# Side-chain swaps in a minibinder against a Knr4/Smi1-like protein

The target was a Knr4/Smi1-like domain-containing protein, possibly a single domain of it. Its site consisted mostly of loops, with some strand residues, and mixed acidic, small polar and hydrophobic side chains.

Target sequence: MEPAPLGESWQRVERWLEERGSARELAPAATPADIARAEEQLGTRLHPDHALLLLGHNGSGSFCLPPCYRILSTEEVVTDWRSKTKVWGDGSPPAYAPEWIPFASDGTGGVLHLDVSRPHERIHEHDKLGASHLSSHPMWASLPALLHCTADALETGRYLDGYRRPGDDSSFLLWEY

The starting binder was a helical, 84-residue protein that engaged the site mainly through helices 2 and 4.

Starting sequence: MTLYEDGARHVRELFRALGLTPDEVAELMVDARAGLRDLFHDNLGPPAPTEEVDPDQLTRAQRRFVHNAATRVFRYVLRQFRRR

The two are predicted to dock like this:
């Protein structure tokens, strides 16, 4: 099944947050200049879907993709990427490939990333505890799929990959297992 | 209680919520504590491990860090358990 476009899914997330008084957690859209600056600093173009995600909102504040991945702003993408490649970029092959551009972080060193050299490959996860593949759930196939499934779970309250949407306590906006 | 201890308590609660037996939880918590120790060290530096915090008075940043670290460790340990 084809996921909705990112912009449509963003609108559904925004509505859900608005109903809970939390719409301001989502940052304003990145400008084309923000994107260009990040690409210059990374030395590569962003994945097209990643750029579209950021052109919707340049970071998600306290709102997280399930279970705990906050969407990084353009500046945070560059900062995290530099840190990861400095720490994990050595070796043959490196533990963190420089083509892996992070788009979301759990704030503990774990990230979701896209491989800009393989634009059709699914989303992957990297963390210190062990490079692990995400589940086989279709949400991990692409950013549009991820945001579409997230919006669906927010609206319906159904479990997504074992996680339940944030409860009525909007101050934390945390998915629950 | 330290932030580390609060994180460990959170992971234990997540395992209990799955309906695991006390023995299963204790077994998984060995790996979970090791993972938490690594994450706390890497992200907060070598803290004074005896520094106590009031869990009801954590800053928003502390609460989010503890939650996210616990979630990441829980997912990792559970994934390893299910591979067995």

All structures and effects on binding described here came from computation, not experiment. Each mutant was built from, and compared with, the best design so far, called the incumbent.

## 1. Binder Asp38 and Leu39

Glycine in place of Asp38, with phenylalanine in place of Leu39, was predicted to destabilize the complex. In helix 2, Asp38 had only grazed target Lys128, while Leu39 had rested against target Thr108 and Leu129. The mutant could not be placed reliably, so a helix loosened by glycine and crowding by the ring remained conjectures.

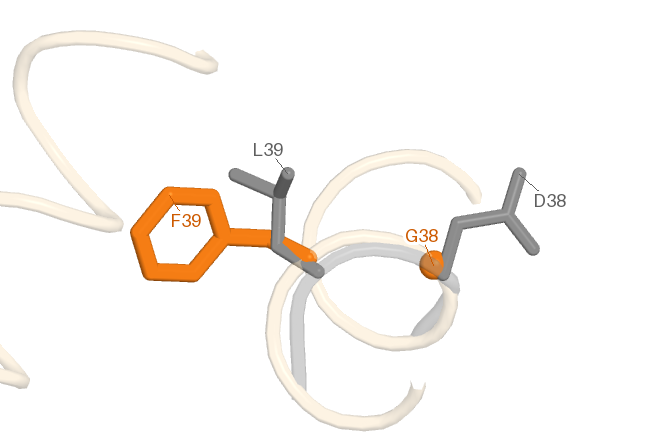
The Asp38Gly and Leu39Phe swaps, with the old binder laid onto the new pose, old side chains gray and new ones orange; target residues, blue in close-ups, were too distant to draw. Each close-up shows one of several predicted models, with close polar atoms joined by dashes; the discussion ignores those that don't recur across predictions.

## 2. Binder Phe74 and Arg75

A mutant with leucine in place of both Phe74 and Arg75 scored below the incumbent. On helix 4, Phe74 had packed against target Tyr177, and Arg75 had formed a hydrogen bond to target Tyr69 and a salt bridge to Glu125. Leucine offers neither a ring nor a charge, a plausible cost, although no dependable pose emerged.

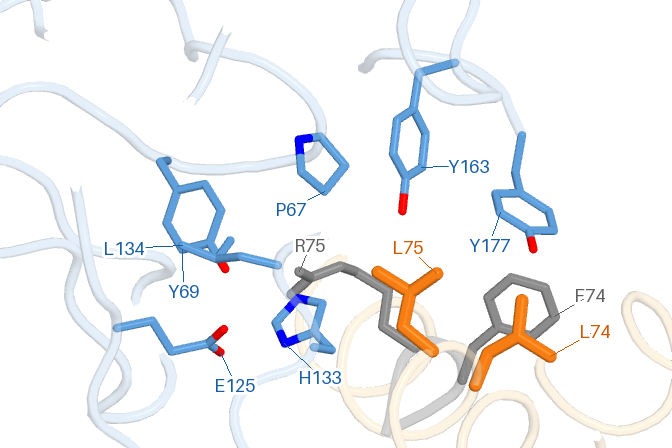
Phe74Leu and Arg75Leu, with target Pro67, Tyr69, Glu125 and Tyr177.

## 3. Binder Leu18 and Thr71

Tyrosine in place of Leu18 and phenylalanine in place of Thr71 were together predicted to be neutral, and were not kept. Residue 18, in helix 1, lay against target Tyr177 either way. On helix 4, Phe71 retained threonine's contact with target Pro67 and also reached Tyr163 and Tyr177. Binder Tyr76 gained packing with target His133, while binder Arg79 lost its packing with target Ser132. The wider aromatic contact brought no evident net gain.

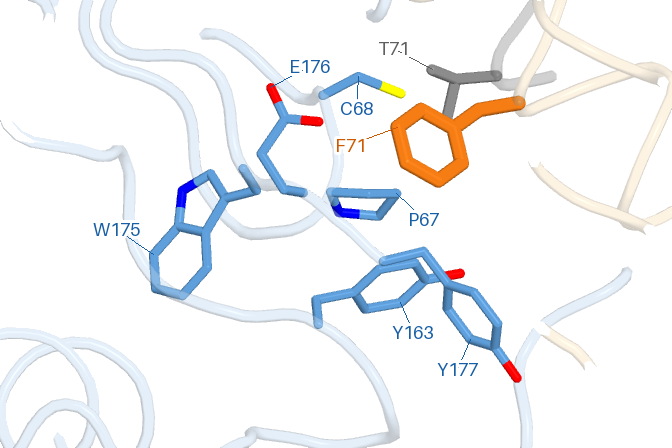
Thr71Phe among target Pro67, Cys68, Tyr163 and Tyr177.

## 4. Binder Phe65 and Tyr76

With tyrosine in place of Phe65 and phenylalanine in place of Tyr76, the mutant was expected to be a weaker binder. Phe65 had leaned on target Thr108, and Tyr76 had covered target Leu129 and Gly130 while hydrogen-bonding to the Leu129 backbone. Adding one hydroxyl to helix 4 or removing the other could have been responsible, but the modelled pose was too uncertain to tell.

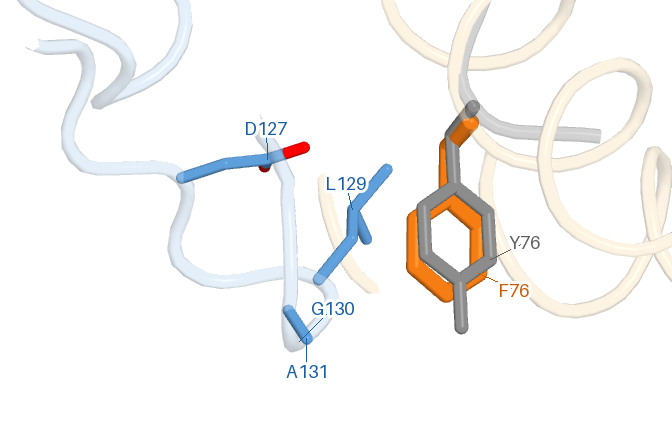
Tyr76Phe beside target Asp127, Leu129, Gly130 and Ala131.

## 5. Binder Arg79

Histidine in place of Arg79 scored about level with the incumbent and was not carried forward. The helix 4 arginine had packed against and hydrogen-bonded to target Ser132, whereas histidine lay against target His133. Binder Arg60 also lost its hydrogen bond to the backbone of target Ser171. The Ser132 contact thus appeared replaceable.

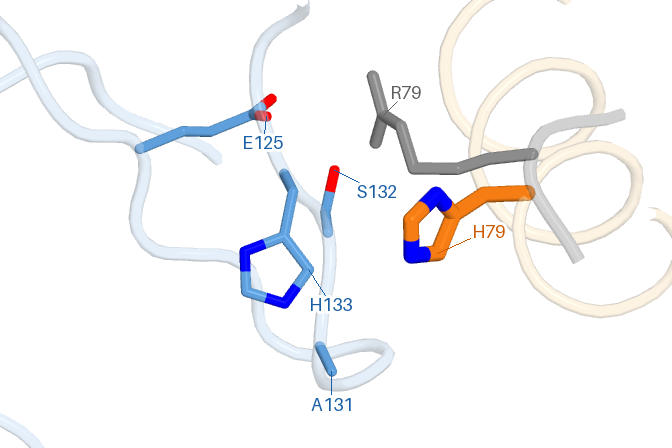
Arg79His with target Glu125, Ala131, Ser132 and His133.

## 6. Binder Arg72 and Tyr76

Valine in place of Arg72, with histidine in place of Tyr76, was predicted to stabilize the complex greatly, and this mutant became the incumbent. From helix 4, Arg72 had formed salt bridges with target Asp106 and Asp127, hydrogen-bonded to Thr108, and packed against Thr108, Gly109 and Asp127. Val72 simply packed against target Asp106. His76 stayed on target Leu129 but lacked tyrosine's backbone hydrogen bond and Gly130 contact.

These losses did not explain the gain. Possibly the bulky arginine had been costly to strip of water, and smaller side chains let the helix settle better. Neither swap was tested alone.

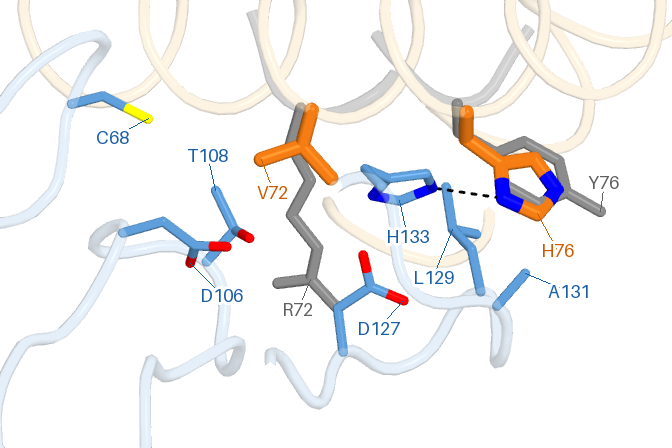
Arg72Val and Tyr76His facing target Asp106, Thr108, Asp127 and Leu129.

## 7. Binder Thr71 and His76

Methionine in place of Thr71 and phenylalanine in place of His76 were computed to be highly unfavorable. Thr71 had touched target Pro67 and Cys68, whereas Met71 touched Pro67 and Tyr163, and binder Arg75 lost its own packing on Pro67. Phe76 still met target Leu129. Methionine may have displaced Arg75, or position 76 may have needed a polar ring, as mutant 4 also hinted.

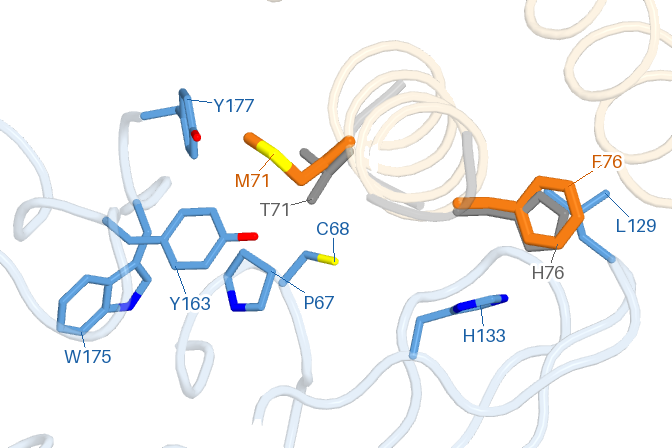
Thr71Met and His76Phe with target Pro67, Cys68, Leu129 and Tyr163.

## 8. Binder Asp42 and Phe65

The mutant carrying arginine in place of Asp42 and proline in place of Phe65 scored far below the incumbent. Asp42, in helix 2, had formed a salt bridge with target Lys128, and Phe65 had contacted target Thr108. No trustworthy pose was obtained. Charge repulsion from the lysine and distortion of helix 4 by proline were both reasonable explanations.

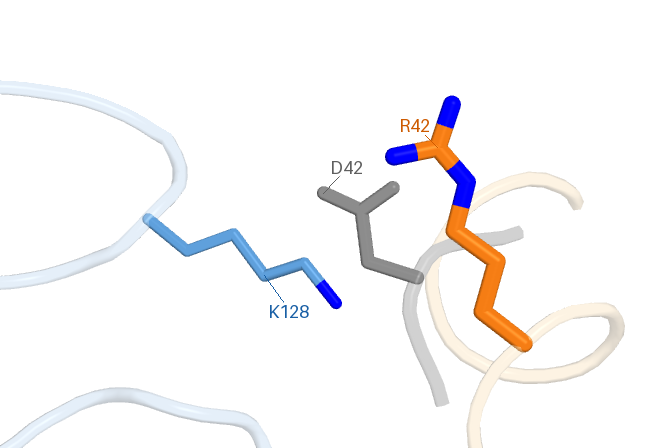
Asp42Arg next to target Lys128.

## 9. Binder Leu39 and Asn68

Threonine in place of Leu39, combined with histidine in place of Asn68, was predicted to be strongly deleterious. Leu39 had covered target Thr108 and Leu129. Asn68, in helix 4, had sat against target Cys68 and hydrogen-bonded to the backbone of target Asp106. The new arrangement was uncertain, but threonine offers less nonpolar surface, and histidine may not have matched the amide's geometry.

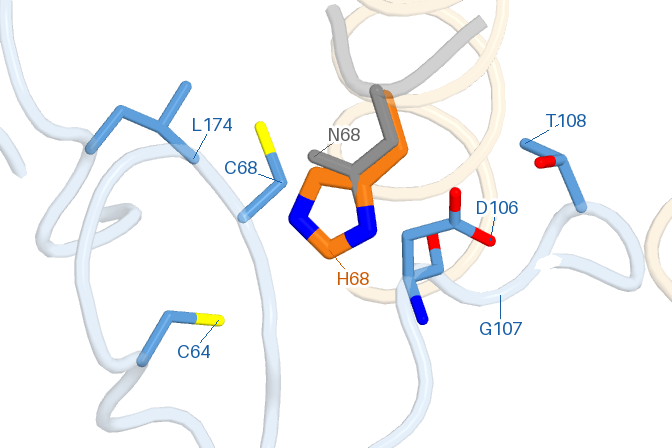
Asn68His among target Cys68, Asp106, Gly107 and Thr108.

## 10. Binder Arg75 and Arg79

A much weaker binder was expected from glycine in place of Arg75 and methionine in place of Arg79. In the incumbent, Arg75 had packed against target Pro67 and hydrogen-bonded to Tyr69, while Arg79 had lain on target His133 and bonded to its backbone. The mutant had no well-defined pose. Losing both charges near an acidic surface may have mattered, as may glycine's poor helix propensity.

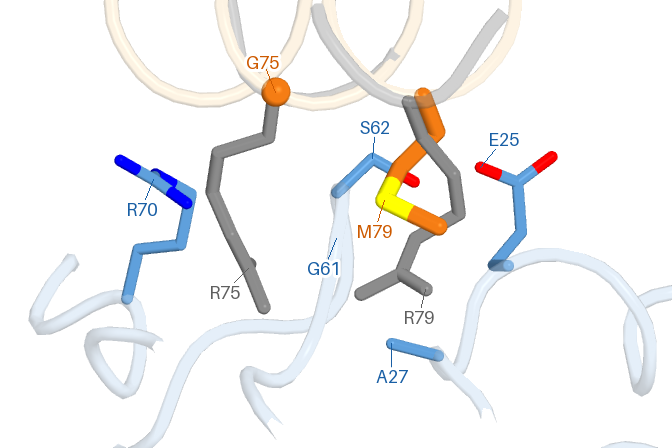
Arg75Gly and Arg79Met, with the old binder laid onto the new pose, near target Glu25, Ser62 and Arg70.

## 11. Binder Arg63

Proline in place of Arg63 was computed to be unfavorable. It preserved the contact with target Phe172, but nearby binder Arg60 lost both its packing on that ring and its hydrogen bond to the backbone of target Ser171. Lacking an amide hydrogen, proline probably perturbed this early stretch of helix 4.

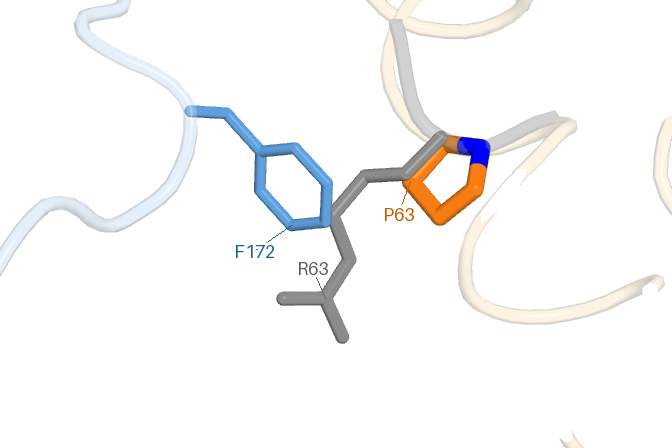
Arg63Pro beside target Phe172.

## 12. Binder Asp38

Isoleucine in place of Asp38 scored above the incumbent and was carried forward. Aspartate had rested on target Lys128, whereas isoleucine packed against target Leu129, and binder His76 gained a hydrogen bond to that leucine's backbone. As a lone swap it earned the credit, probably because a branched aliphatic side chain suited the nonpolar leucine and helped seat its loop.

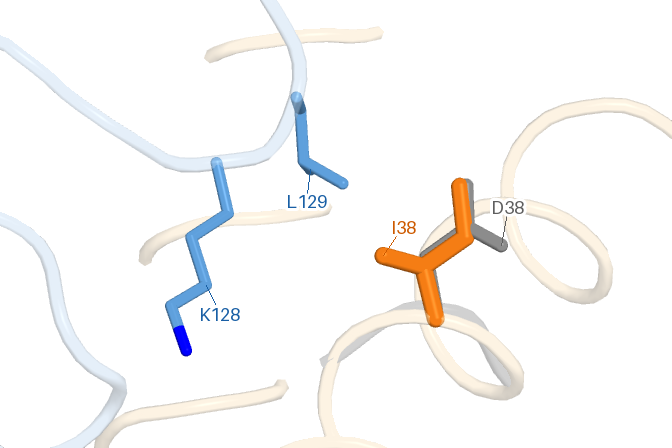
Asp38Ile with target Lys128 and Leu129.

## 13. Binder Leu39 and Asp42

Threonine in place of Leu39 and proline in place of Asp42 were predicted to destabilize the complex severely. Thr39 kept target Thr108 and made a hydrogen bond from its backbone to target Lys128, but no longer reached Leu129. Pro42 made no lasting contact, so the Lys128 salt bridge vanished. Binder Asn43 also lost its hold on target Thr108, and binder His76 its hydrogen bond to Leu129, suggesting a disturbance that spread beyond the swapped residues.

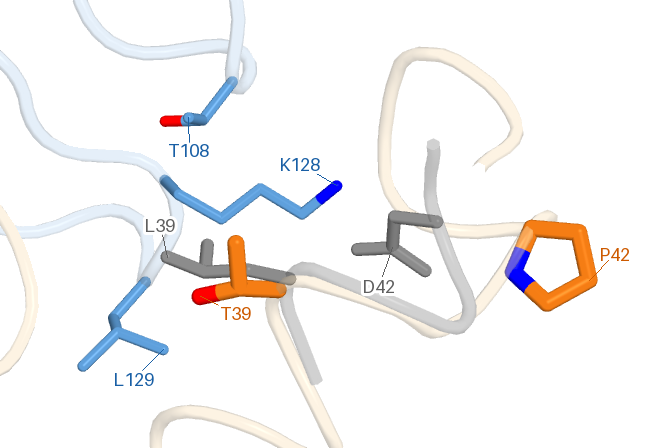
Leu39Thr and Asp42Pro opposite target Thr108, Lys128 and Leu129.

## 14. Binder Leu18 and Pro49

Aspartate in place of Leu18, with leucine in place of Pro49, was predicted to be beneficial, giving a new incumbent. Asp18 still packed against target Tyr177 and added a hydrogen bond to it. Residue 49, in helix 3, had no persistent target contact in either form. Binder Leu39 gained packing with target Lys128, while binder Arg60 and Arg75 lost hydrogen bonds to target Ser62 and Tyr69, respectively. The new bond may have helped, but so may removing a proline from a helix.

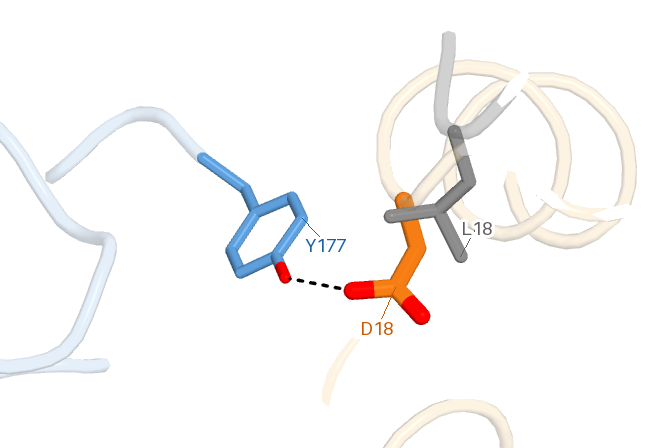
Leu18Asp beside target Tyr177.

## 15. Binder Asp42 and Asn43

With tryptophan in place of Asp42 and threonine in place of Asn43, the mutant scored far below the incumbent. Asp42 had paired with target Lys128, and Asn43 had packed against target Thr108 and bonded to its backbone. The binder adopted a different pose, with Trp42 on target Gly61 and Arg70 and Thr43 on target Phe172. The original polar pair therefore seemed to help position helix 2.

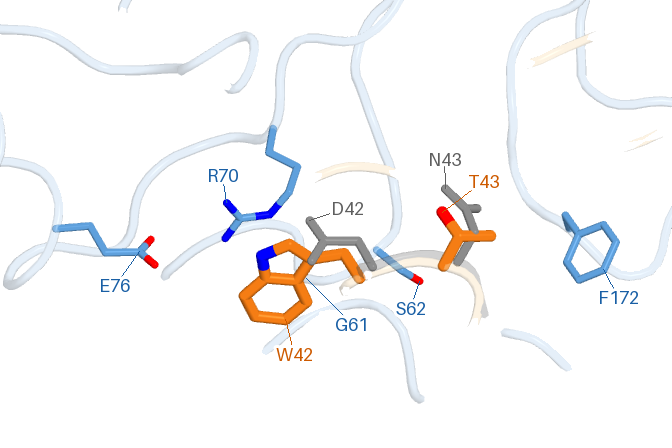
Asp42Trp and Asn43Thr, with the old binder laid onto the new pose, near target Gly61, Arg70 and Phe172.

## 16. Binder Leu39 and Asn68

Phenylalanine in place of Leu39 and threonine in place of Asn68 were computed to be very unfavorable. Phe39 touched the same target residues as leucine. Thr68 packed against target Cys68 and Asp106 but lacked the hydrogen bond to the Asp106 backbone. Binder Thr71 lost contact with target Cys68, and binder Arg79 lost a salt bridge to target Glu125. Threonine may have been too short to make asparagine's bond, although strain from the ring could not be excluded.

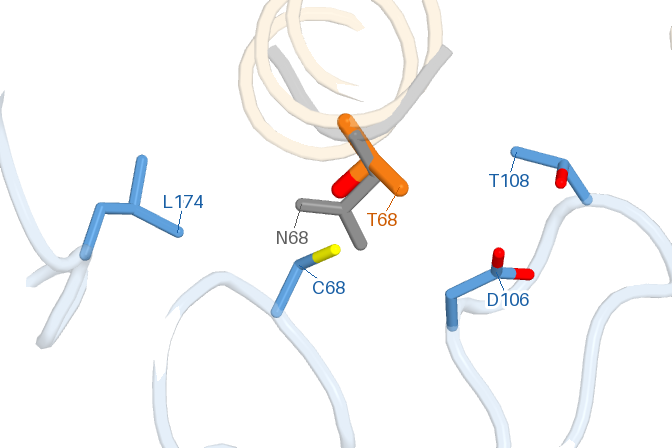
Asn68Thr with target Cys68, Asp106, Thr108 and Leu174.

## 17. Binder Ile38 and Arg60

The mutant with phenylalanine in place of Ile38 and lysine in place of Arg60 was expected to be a far weaker binder. Ile38 had met target Leu129, while Arg60 had bonded to the backbone of target Ser171 and lain against Phe172. In an altered pose, Phe38 contacted target Arg70 and Gly107, and Lys60 found no consistent partner. The ring may have been too large, or lysine a poor substitute for arginine's flat guanidinium group.

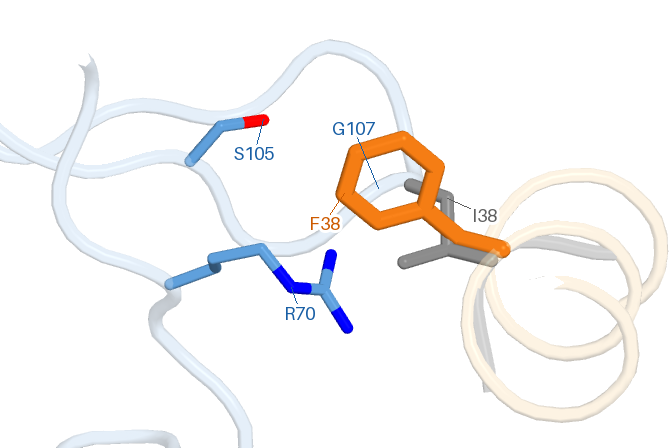
Ile38Phe, with the old binder laid onto the new pose, near target Arg70, Ser105 and Gly107.

## The best design and what the predictions favored

Mutant 14 was the best overall and was expected to be a far stronger binder than the start. It differed from the start by carrying Asp18, Ile38, Leu49, Val72 and His76.

Final sequence: MTLYEDGARHVRELFRADGLTPDEVAELMVDARAGLRILFHDNLGPPALTEEVDPDQLTRAQRRFVHNAATVVFRHVLRQFRRR

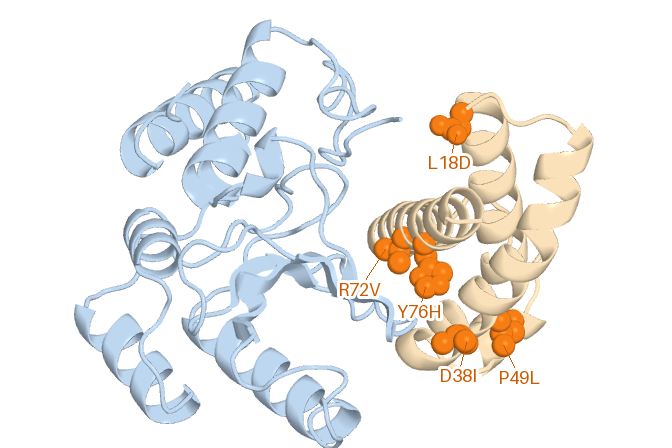
The final complex, with the target pale blue, the binder pale orange and side chains that differed from the start as orange spheres.

On binder helix 4, the predictions favored compact Val72 against target Asp106, together with polar His76, which in the final model packed against target Leu129 and hydrogen-bonded to Asp127. This pair far outranked arginine and tyrosine, despite the arginine's salt bridges. The best design also kept the Asn68 amide on the target's Asp106 backbone, small Thr71 on target Pro67 and Cys68, and basic Arg75 and Arg79 beside target Glu125, although histidine had been tolerated at 79 in the starting design. Binder Arg60 and Arg63 covered target Phe172, and the rings of binder Phe65, His67 and Phe74 met target Thr108, Leu174 and Tyr177, respectively.

On helix 2, the predictions favored aliphatic Ile38 and Leu39 against target Leu129, acidic Asp42 opposite target Lys128, and the Asn43 amide at target Thr108. On helix 1, hydrogen-bonding Asp18 beside target Tyr177 was favored in combination with Leu49.

They disfavored proline or glycine in helices 2 and 4, aromatic bulk at binder positions 38, 39 and 42, phenylalanine at 76, and replacement of Leu39, Asp42, Asn68 or Arg75. Most of these preferences came from paired swaps, so they applied more securely to the combinations than to any single residue.